# Design review: a minibinder against PTS sugar transporter subunit IIA

The binder covers a surface of loops and helices on PTS sugar transporter subunit IIA from Bacillota. A loop bearing a phenylalanine and adjacent glycines leads into a helix of mixed polar and nonpolar character, and beside them a second loop enters another helix through a pair of leucines.

Target sequence: MEEKIILLTHGDWGKALKSSVEMILGKADFVSAVALTPEMLLAEFRQAVEAAILAEVKKAQEKHVLLHITLMTDVFGGTPTNVAAVIAKEREDCAISVITGLNCPLLIEACTQISFGGELDIKKVLASCQSSIFDVMEKITGK

The binder is a helical protein of 63 residues.

Starting sequence: SELLEIADKYIEMSRYMIAMPGRQPEGWDELRAESYEVVTKLADMAAKAKGPESKKIQRRANV

The two are predicted to dock like this:
């Protein structure tokens, strides 16, 4: 099963985050991004997300491999998450997961699993991310 | 219009959910189920609707 990640964010910071993670881990060509911009119609954003998914489906069909797409969105309740959830429920031509709360630790863990293990464990990604967010000085000093 | 009414409900529900991160008040599961239905209806109507009023509504609904 091939693993692909599509980042869905308010504004273009998802693409910037991909670049930052690539500085740390090397190329992550299995990651792409679709930004919601202020000028986009909701229908245009939905179409852009559908097009990104379809491009991955066509590649997987040409290779005769099963496809799992993880849509990583920025905030629960926001339009990127809402649209991702609708798409995930409607599509049947690949397995789609939707997780929210995109940040650097979340993407690092997902990319590490795919790059070195070839498979993505969503529960592990979420657990790893939770333990990566803390008060550094409190942890170091105990205050 | 029906598009305007569903878009207003979508915006209200979305802003509420965004403002309450990590909180799960009573009725949260019912709200999540309702929000999915609202999103689905808005997405379907937006795909079919045309003209400047529809475009204005869709841009406002980008929350």
């Amino acid at each position: 099963m091939e693993e692909k990640i599509i980042l869905l964010t308010h504004g273009d910071w998802g693409k910037a985050l991909k670049s930052s993670v690539e500085m740390i881990l090397g190329k992550a060509d299995f990651v792409s991004a679709v930004a919601l911009t202020p000028e986009m119609l909701l229908a245009e954003f939905r179409q852009a997300v559908e097009a990104a998914i379809l491009a991955e489906v066509k590649k997987a069909q040409e290779k005769h491999v099963l496809l799992h797409i993880t849509l990583m969105t920025d905030v629960f309740g926001g339009t990127p998450t809402n649209v991702a959830a609708v798409i995930a429920k409607e599509r049947e031509d690949c397995a789609i997961s939707v997780i929210t709360g995109l940040n650097c630790p979340l993407l690092i863990e997902a990319c590490t699993q795919i790059s070195f293990g070839g498979e993505l464990d969503i529960k592990k990604v979420l657990a790893s991310c939770q333990s990566s967010i803390f008060d550094v000085m409190e942890k170091i000093t105990g205050k | 219009s029906e598009l305007l009414e569903i878009a207003d409900k979508y915006i209200e529900m979305s802003r509420y959910m965004i403002a309450m991160p990590g909180r799960q008040p009573e009725g949260w599961d019912e709200l999540r189920a309702e929000s999915y239905e609202v999103v689905t209806k808005l997405a379907d109507m937006a795909a079919k609707a045309k003209g400047p009023e529809s475009k204005k509504i869709q841009r406002r609904a980008n929350v």

All structures and binding effects described here are computed rather than measured. Each mutant is made from, and compared with, the baseline, meaning the best design so far.

## The F76 loop and the surface around target L42

Swapping M to R at position 17 is predicted to leave a weaker binder. In the starting design, this methionine on binder helix 1 rests against target F76 and G77. The mutant cannot be placed reliably on the target, so a mismatch between charge and this nonpolar spot is only an inference. M17 stays.

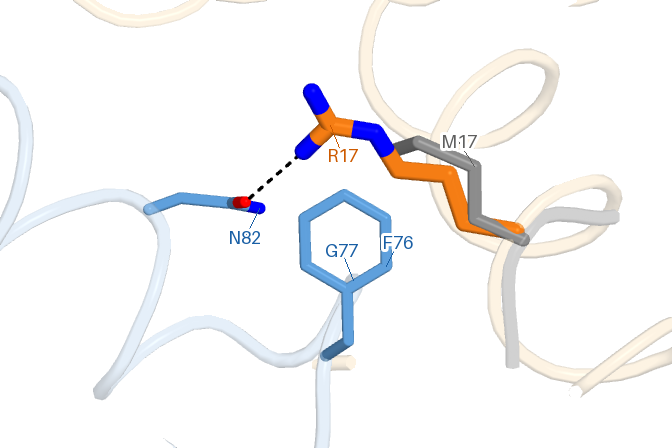
M to R at position 17 near target F76, G77 and N82, with the old side chain gray, the new one orange and target residues blue. The close-ups each come from a single predicted structure, whose polar contacts are dashed; the discussion ignores those that don't recur across predictions.

Carrying A to L at position 43, the binder is expected to attach far more firmly. The alanine, on helix 2, hardly reaches target L42 and R46, whereas leucine settles against both and against V86. The larger nonpolar side chain probably fills space left empty between the target's helices. This mutant becomes the baseline.

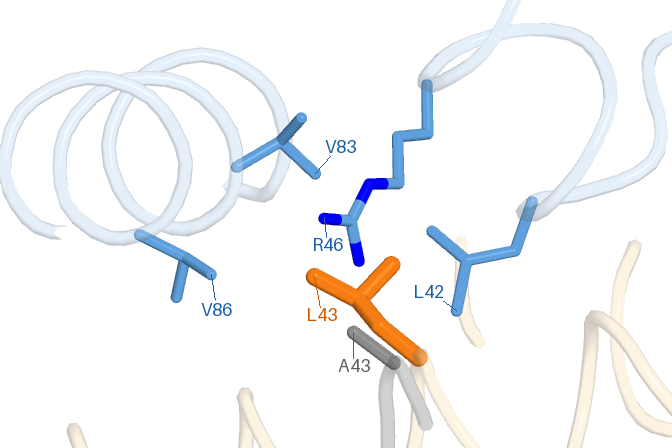
A to L at position 43, with target L42, R46, V83 and V86.

Replacing Q with R at position 58 produces much looser predicted binding than the baseline. The glutamine, on helix 3, lies against target L41 and L42 and hydrogen bonds to the backbone of target L42 and A43. No dependable bound structure emerges with arginine, which may be too long to reproduce the amide's geometry. Q58 is kept.

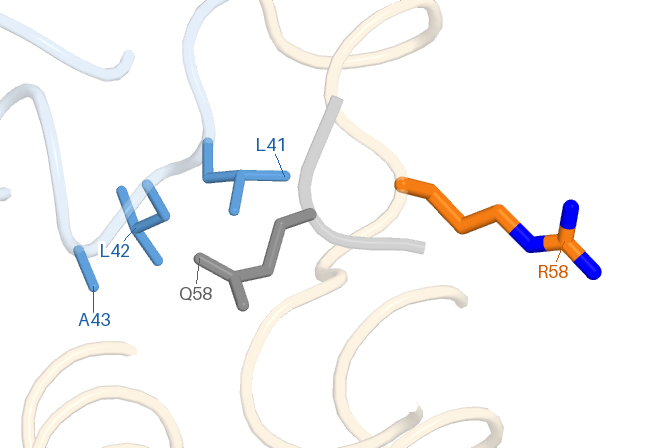
Q to R at position 58, with target L41, L42 and A43.

Swapping P to A at position 21 and T to E at position 40 is predicted to make a far stronger binder. On helix 1, the proline has no lasting contact, while alanine meets target F76. On helix 2, the threonine only grazes target V86 and E90, while glutamate lies against V86 and forms a salt bridge with K89.

Nearby, binder Y36 shifts from target V86 and K89 to F76 and N82, hydrogen bonding to the latter, and binder M17 loses target G77. Added packing and charge pairing could both contribute, and neither replacement is tested alone. Both enter the baseline.

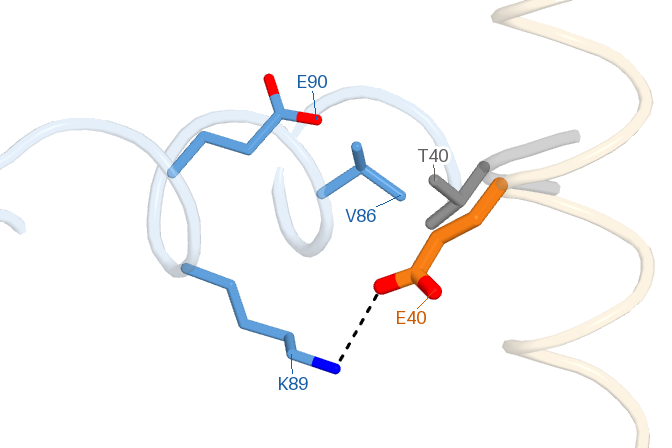
T to E at position 40, with target V86, K89 and E90.

## The binder's C-terminal end

With R to L at position 59, the binder is expected to attach less firmly. The arginine, on helix 3, touches target E39 and L41 and hydrogen bonds to the E39 backbone. Leucine contacts target E39, M40 and L41 but cannot make that bond, and binder Y36 loses its hold on target N82. Nonpolar contact seems a poor substitute here, and R59 stays.

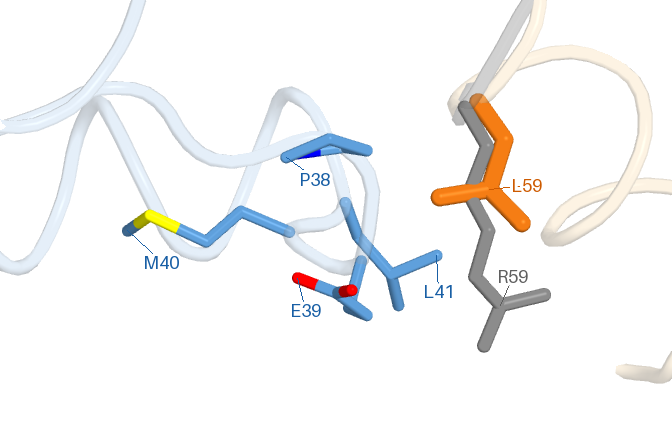
R to L at position 59, with target P38, E39, M40 and L41.

Together, R to H at position 59 and N to A at position 62 produce looser modelled binding. Histidine still touches target E39 but leaves L41 and bonds to the P38 backbone instead. In the binder's tail, alanine keeps the asparagine's contact with target L36 and adds L42, but forfeits its hydrogen bond to the M40 backbone. Binder L43 also loses target L42, and the backbone of binder A61 loses its bond to target T79. The cost cannot be divided between the replacements, and neither is kept.

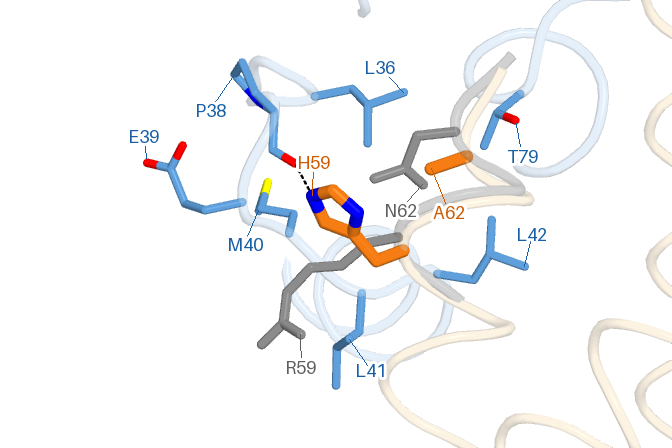
R to H at position 59 and N to A at position 62, with target L36, P38, E39, M40, L41, L42 and T79.

Exchanging A for I at position 61 is predicted to leave a weaker binder. This helix 3 position retains its backbone hydrogen bond to target T79 and gains contact with target L42. However, binder S14 loses its bond to target N82, and binder L43 loses contact with target V83. The branched side chain may shift how the binder sits, and alanine remains.

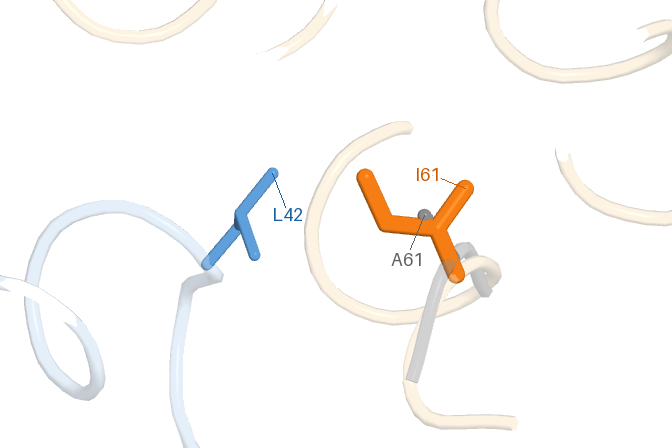
A to I at position 61, with target L42.

## The target's V86 helix and E39 loop

Carrying Y to F at position 36, the binder is expected to attach more firmly. The tyrosine, on helix 2, contacts target F76, N82 and A85 and hydrogen bonds to N82. Without the hydroxyl, the ring lies against target A85, V86 and K89. Those small nonpolar residues and the lysine's hydrocarbon stem plausibly suit it well enough to outweigh the lost bond. F36 joins the baseline.

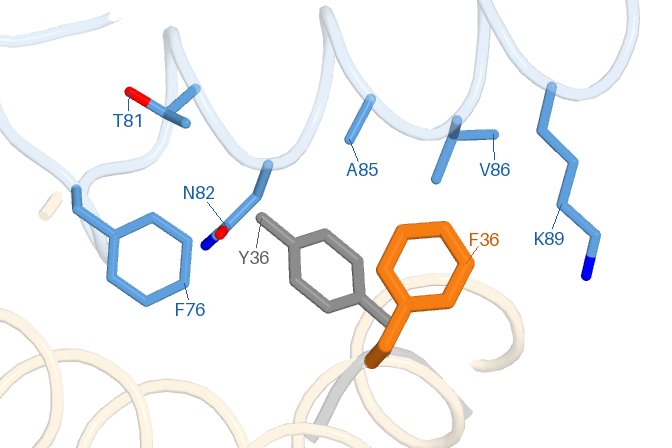
Y to F at position 36, with target F76, T81, N82, A85, V86 and K89.

Against this baseline, R to A at position 59 produces looser predicted binding. Alanine merely brushes target P38, M40 and L41, and the bond to the E39 backbone disappears. Binder L43 loses target L42, and binder A61 its bond to target T79. Leucine, histidine and alanine all lack the E39 bond, which suggests that arginine's reach and hydrogen bonding matter together. R59 is retained.

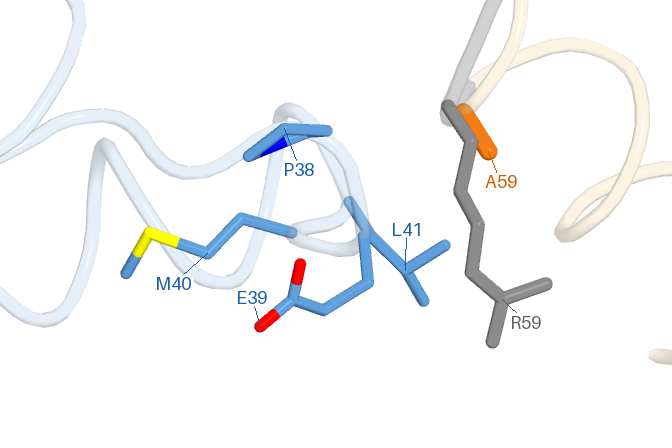
R to A at position 59, with target P38, E39, M40 and L41.

## The target loop from V75 to G78

Swapping I to K at position 18 and Q to T at position 58 is predicted to give a weaker binder. The isoleucine, on helix 1, covers target V75, G77 and G78, and lysine misses G78. Threonine keeps target L42 but gives up L41 and the glutamine's bonds to the target backbone. Binder A46 gains target L42, while binder S14 loses its bond to target N82. Either replacement could be responsible, and both are dropped.

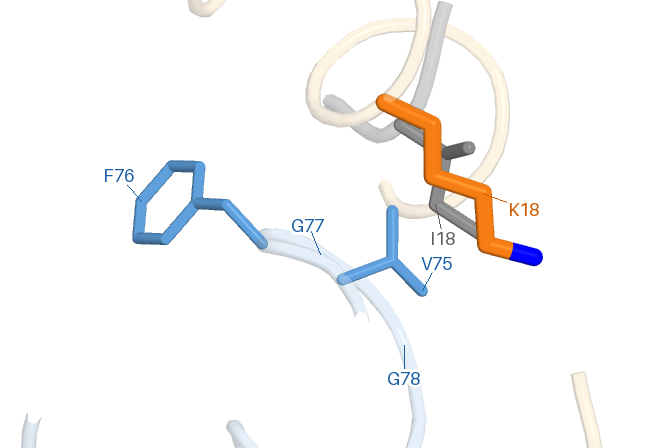
I to K at position 18, with target V75, F76, G77 and G78.

With S to Q at position 14 and I to H at position 18, the binder is expected to attach far less firmly. The serine, also on helix 1, hydrogen bonds to target N82 and the G77 backbone. The modelled placement is too uncertain to assign new contacts. Crowding against the glycines is one possible cause, but neither replacement is isolated. The baseline stands.

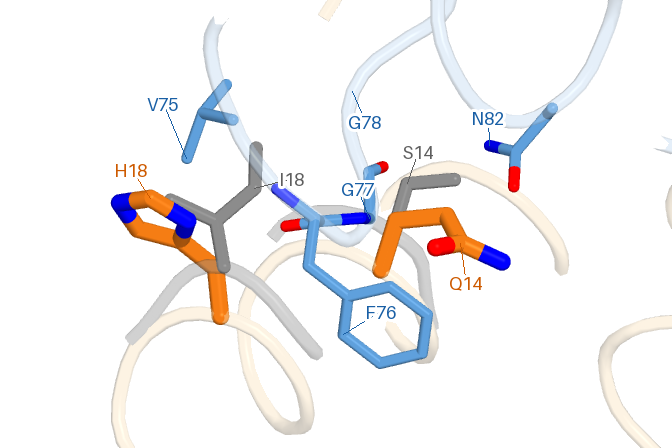
S to Q at position 14 and I to H at position 18, with target V75, F76, G77, G78 and N82.

Replacing R with V at position 32 produces roughly equivalent predicted binding. Either side chain reaches from helix 2 to target F76, and in the mutant binder M17 regains target G77. The contact apparently does not need a charge. With no clear gain, R32 stays.

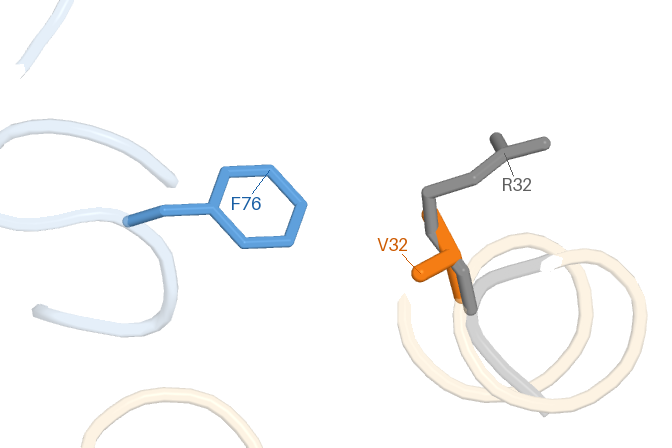
R to V at position 32, with target F76.

Swapping I to Y at position 18 is predicted to leave a much weaker binder. Tyrosine still meets target V75 and G77 but loses G78, a small difference that does not by itself explain so large a drop. Glycines expose the loop's backbone to close approach, and a compact aliphatic side chain may fit it best. I18 is kept.

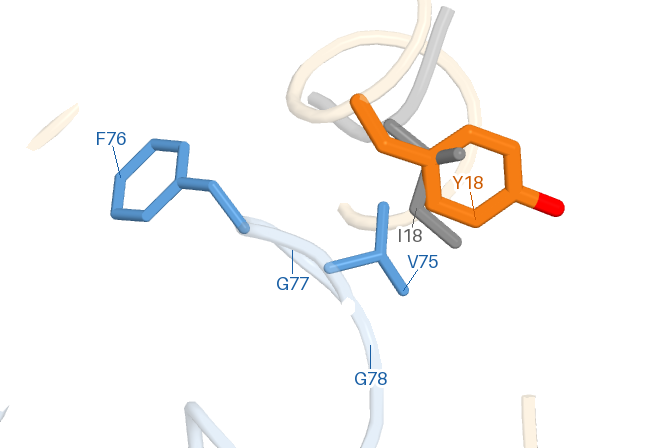
I to Y at position 18, with target V75, F76, G77 and G78.

## Target T79, N82 and the flanking surfaces

Carrying Y to Q at position 10, the binder is expected to attach less firmly. The tyrosine, on helix 1, leans on target N82 and hydrogen bonds to T79 and N82. Glutamine scarcely reaches N82, and binder A61 loses its bond to target T79. Polarity without the ring's reach appears insufficient, and Y10 remains.

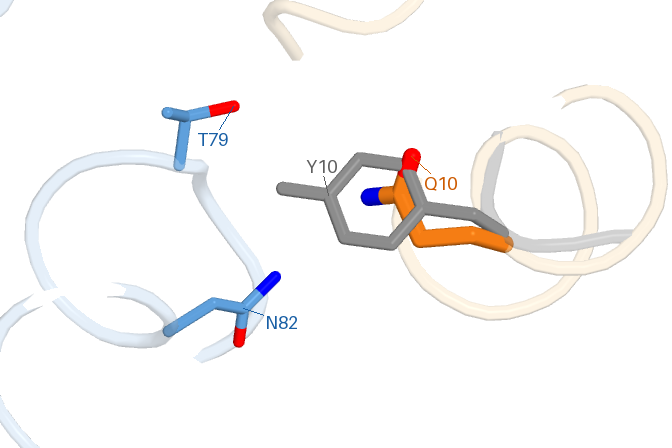
Y to Q at position 10, with target T79 and N82.

Compared with the baseline, K to I at position 55 produces looser modelled binding. Both side chains touch target L41 from helix 3, but in the mutant binder R59 no longer does. Beyond that neighbouring loss, the contacts offer little explanation. K55 stays.

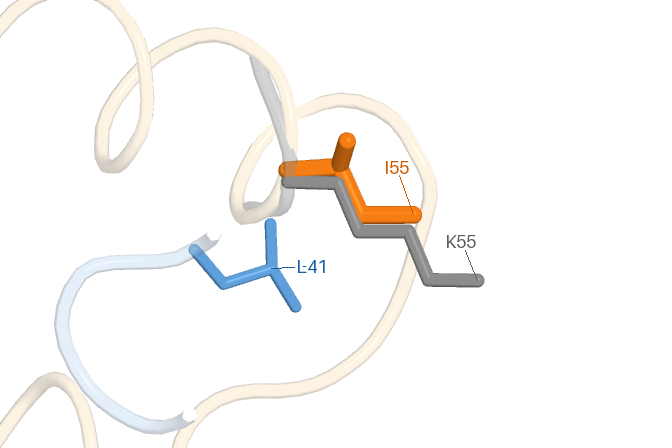
K to I at position 55, with target L41.

Swapping Y to M at position 10 and E to F at position 40 is predicted to make a far weaker binder. Methionine only skims target N82 and lacks the tyrosine's hydrogen bonds. Phenylalanine spreads over target V86, K89 and E90 but removes the salt bridge to K89. Both polar losses may count, in unknown proportion, and neither replacement is carried forward.

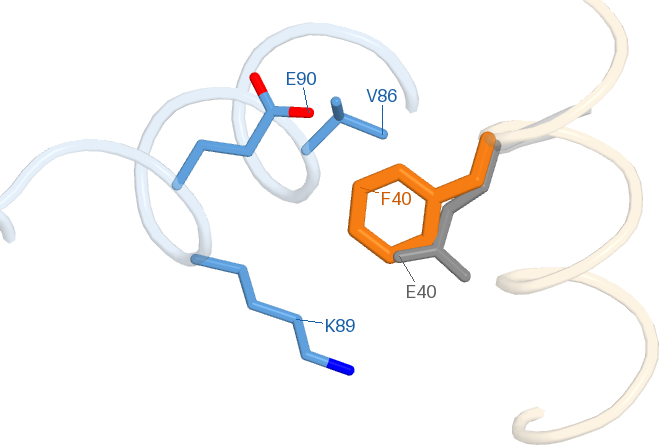
E to F at position 40, with target V86, K89 and E90.

With Y to E at position 10 and L to F at position 43, the binder is expected to attach much less firmly. Glutamate makes only glancing contact with target N82, the tyrosine's bonds vanish, and binder A61 loses its bond to target T79. Phenylalanine keeps the leucine's contacts with target L42, V83 and V86 and adds N82. Losing tyrosine probably contributes, as every mutant lacking it fares worse, but the effect of F43 alone is unknown. The baseline is unchanged.

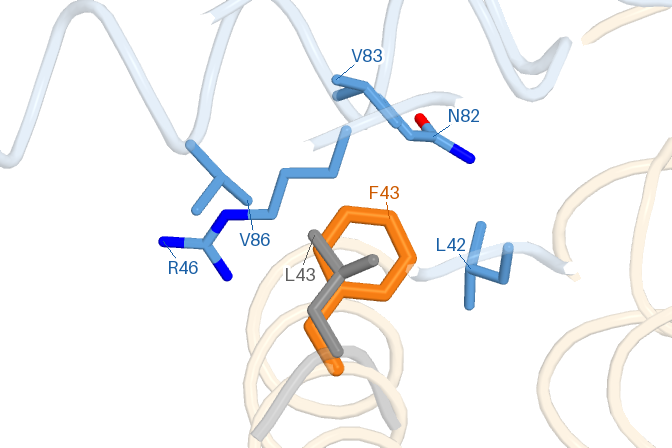
L to F at position 43, with target L42, R46, N82, V83 and V86.

## The whole interface

The best design combines P to A at position 21, Y to F at position 36, T to E at position 40 and A to L at position 43. It is predicted to bind far more strongly than the start, and its interface is modelled with confidence.

Final sequence: SELLEIADKYIEMSRYMIAMAGRQPEGWDELRAESFEVVEKLLDMAAKAKGPESKKIQRRANV

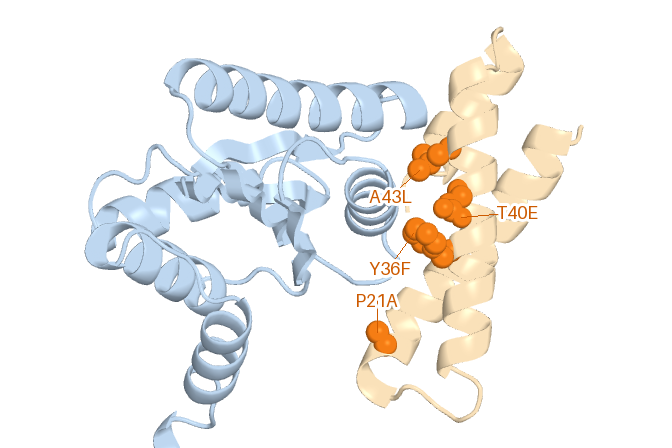
The final complex, with the target pale blue, the binder pale orange and side chains that differ from the start as orange spheres.

The predictions favor nonpolar cover for the target's helices: binder L43 against target L42, V83 and V86, and binder F36 against target A85, V86 and K89. They also favor, as a pair, an acidic E40 opposite target K89 and a small A21 beside target F76. Along that target loop, they prefer binder M17 and I18, with binder W28 adding contact and position 32 accepting arginine or valine.

The favored polar contacts run from binder Y10 to target T79 and N82, from binder S14 to target G77 and N82, and from binder Q58, R59 and N62 to the target backbone between E39 and A43. S14 and N62 are tested only alongside other replacements. The backbone of binder A61 and V63 bonds to target T79, and that of V63 also to target H10.

The predictions argue against arginine at binder position 17 or 58, tyrosine at 18, and isoleucine at 55 or 61. They favor filling nonpolar space along helix 2 while preserving the hydrogen bonds made by helices 1 and 3.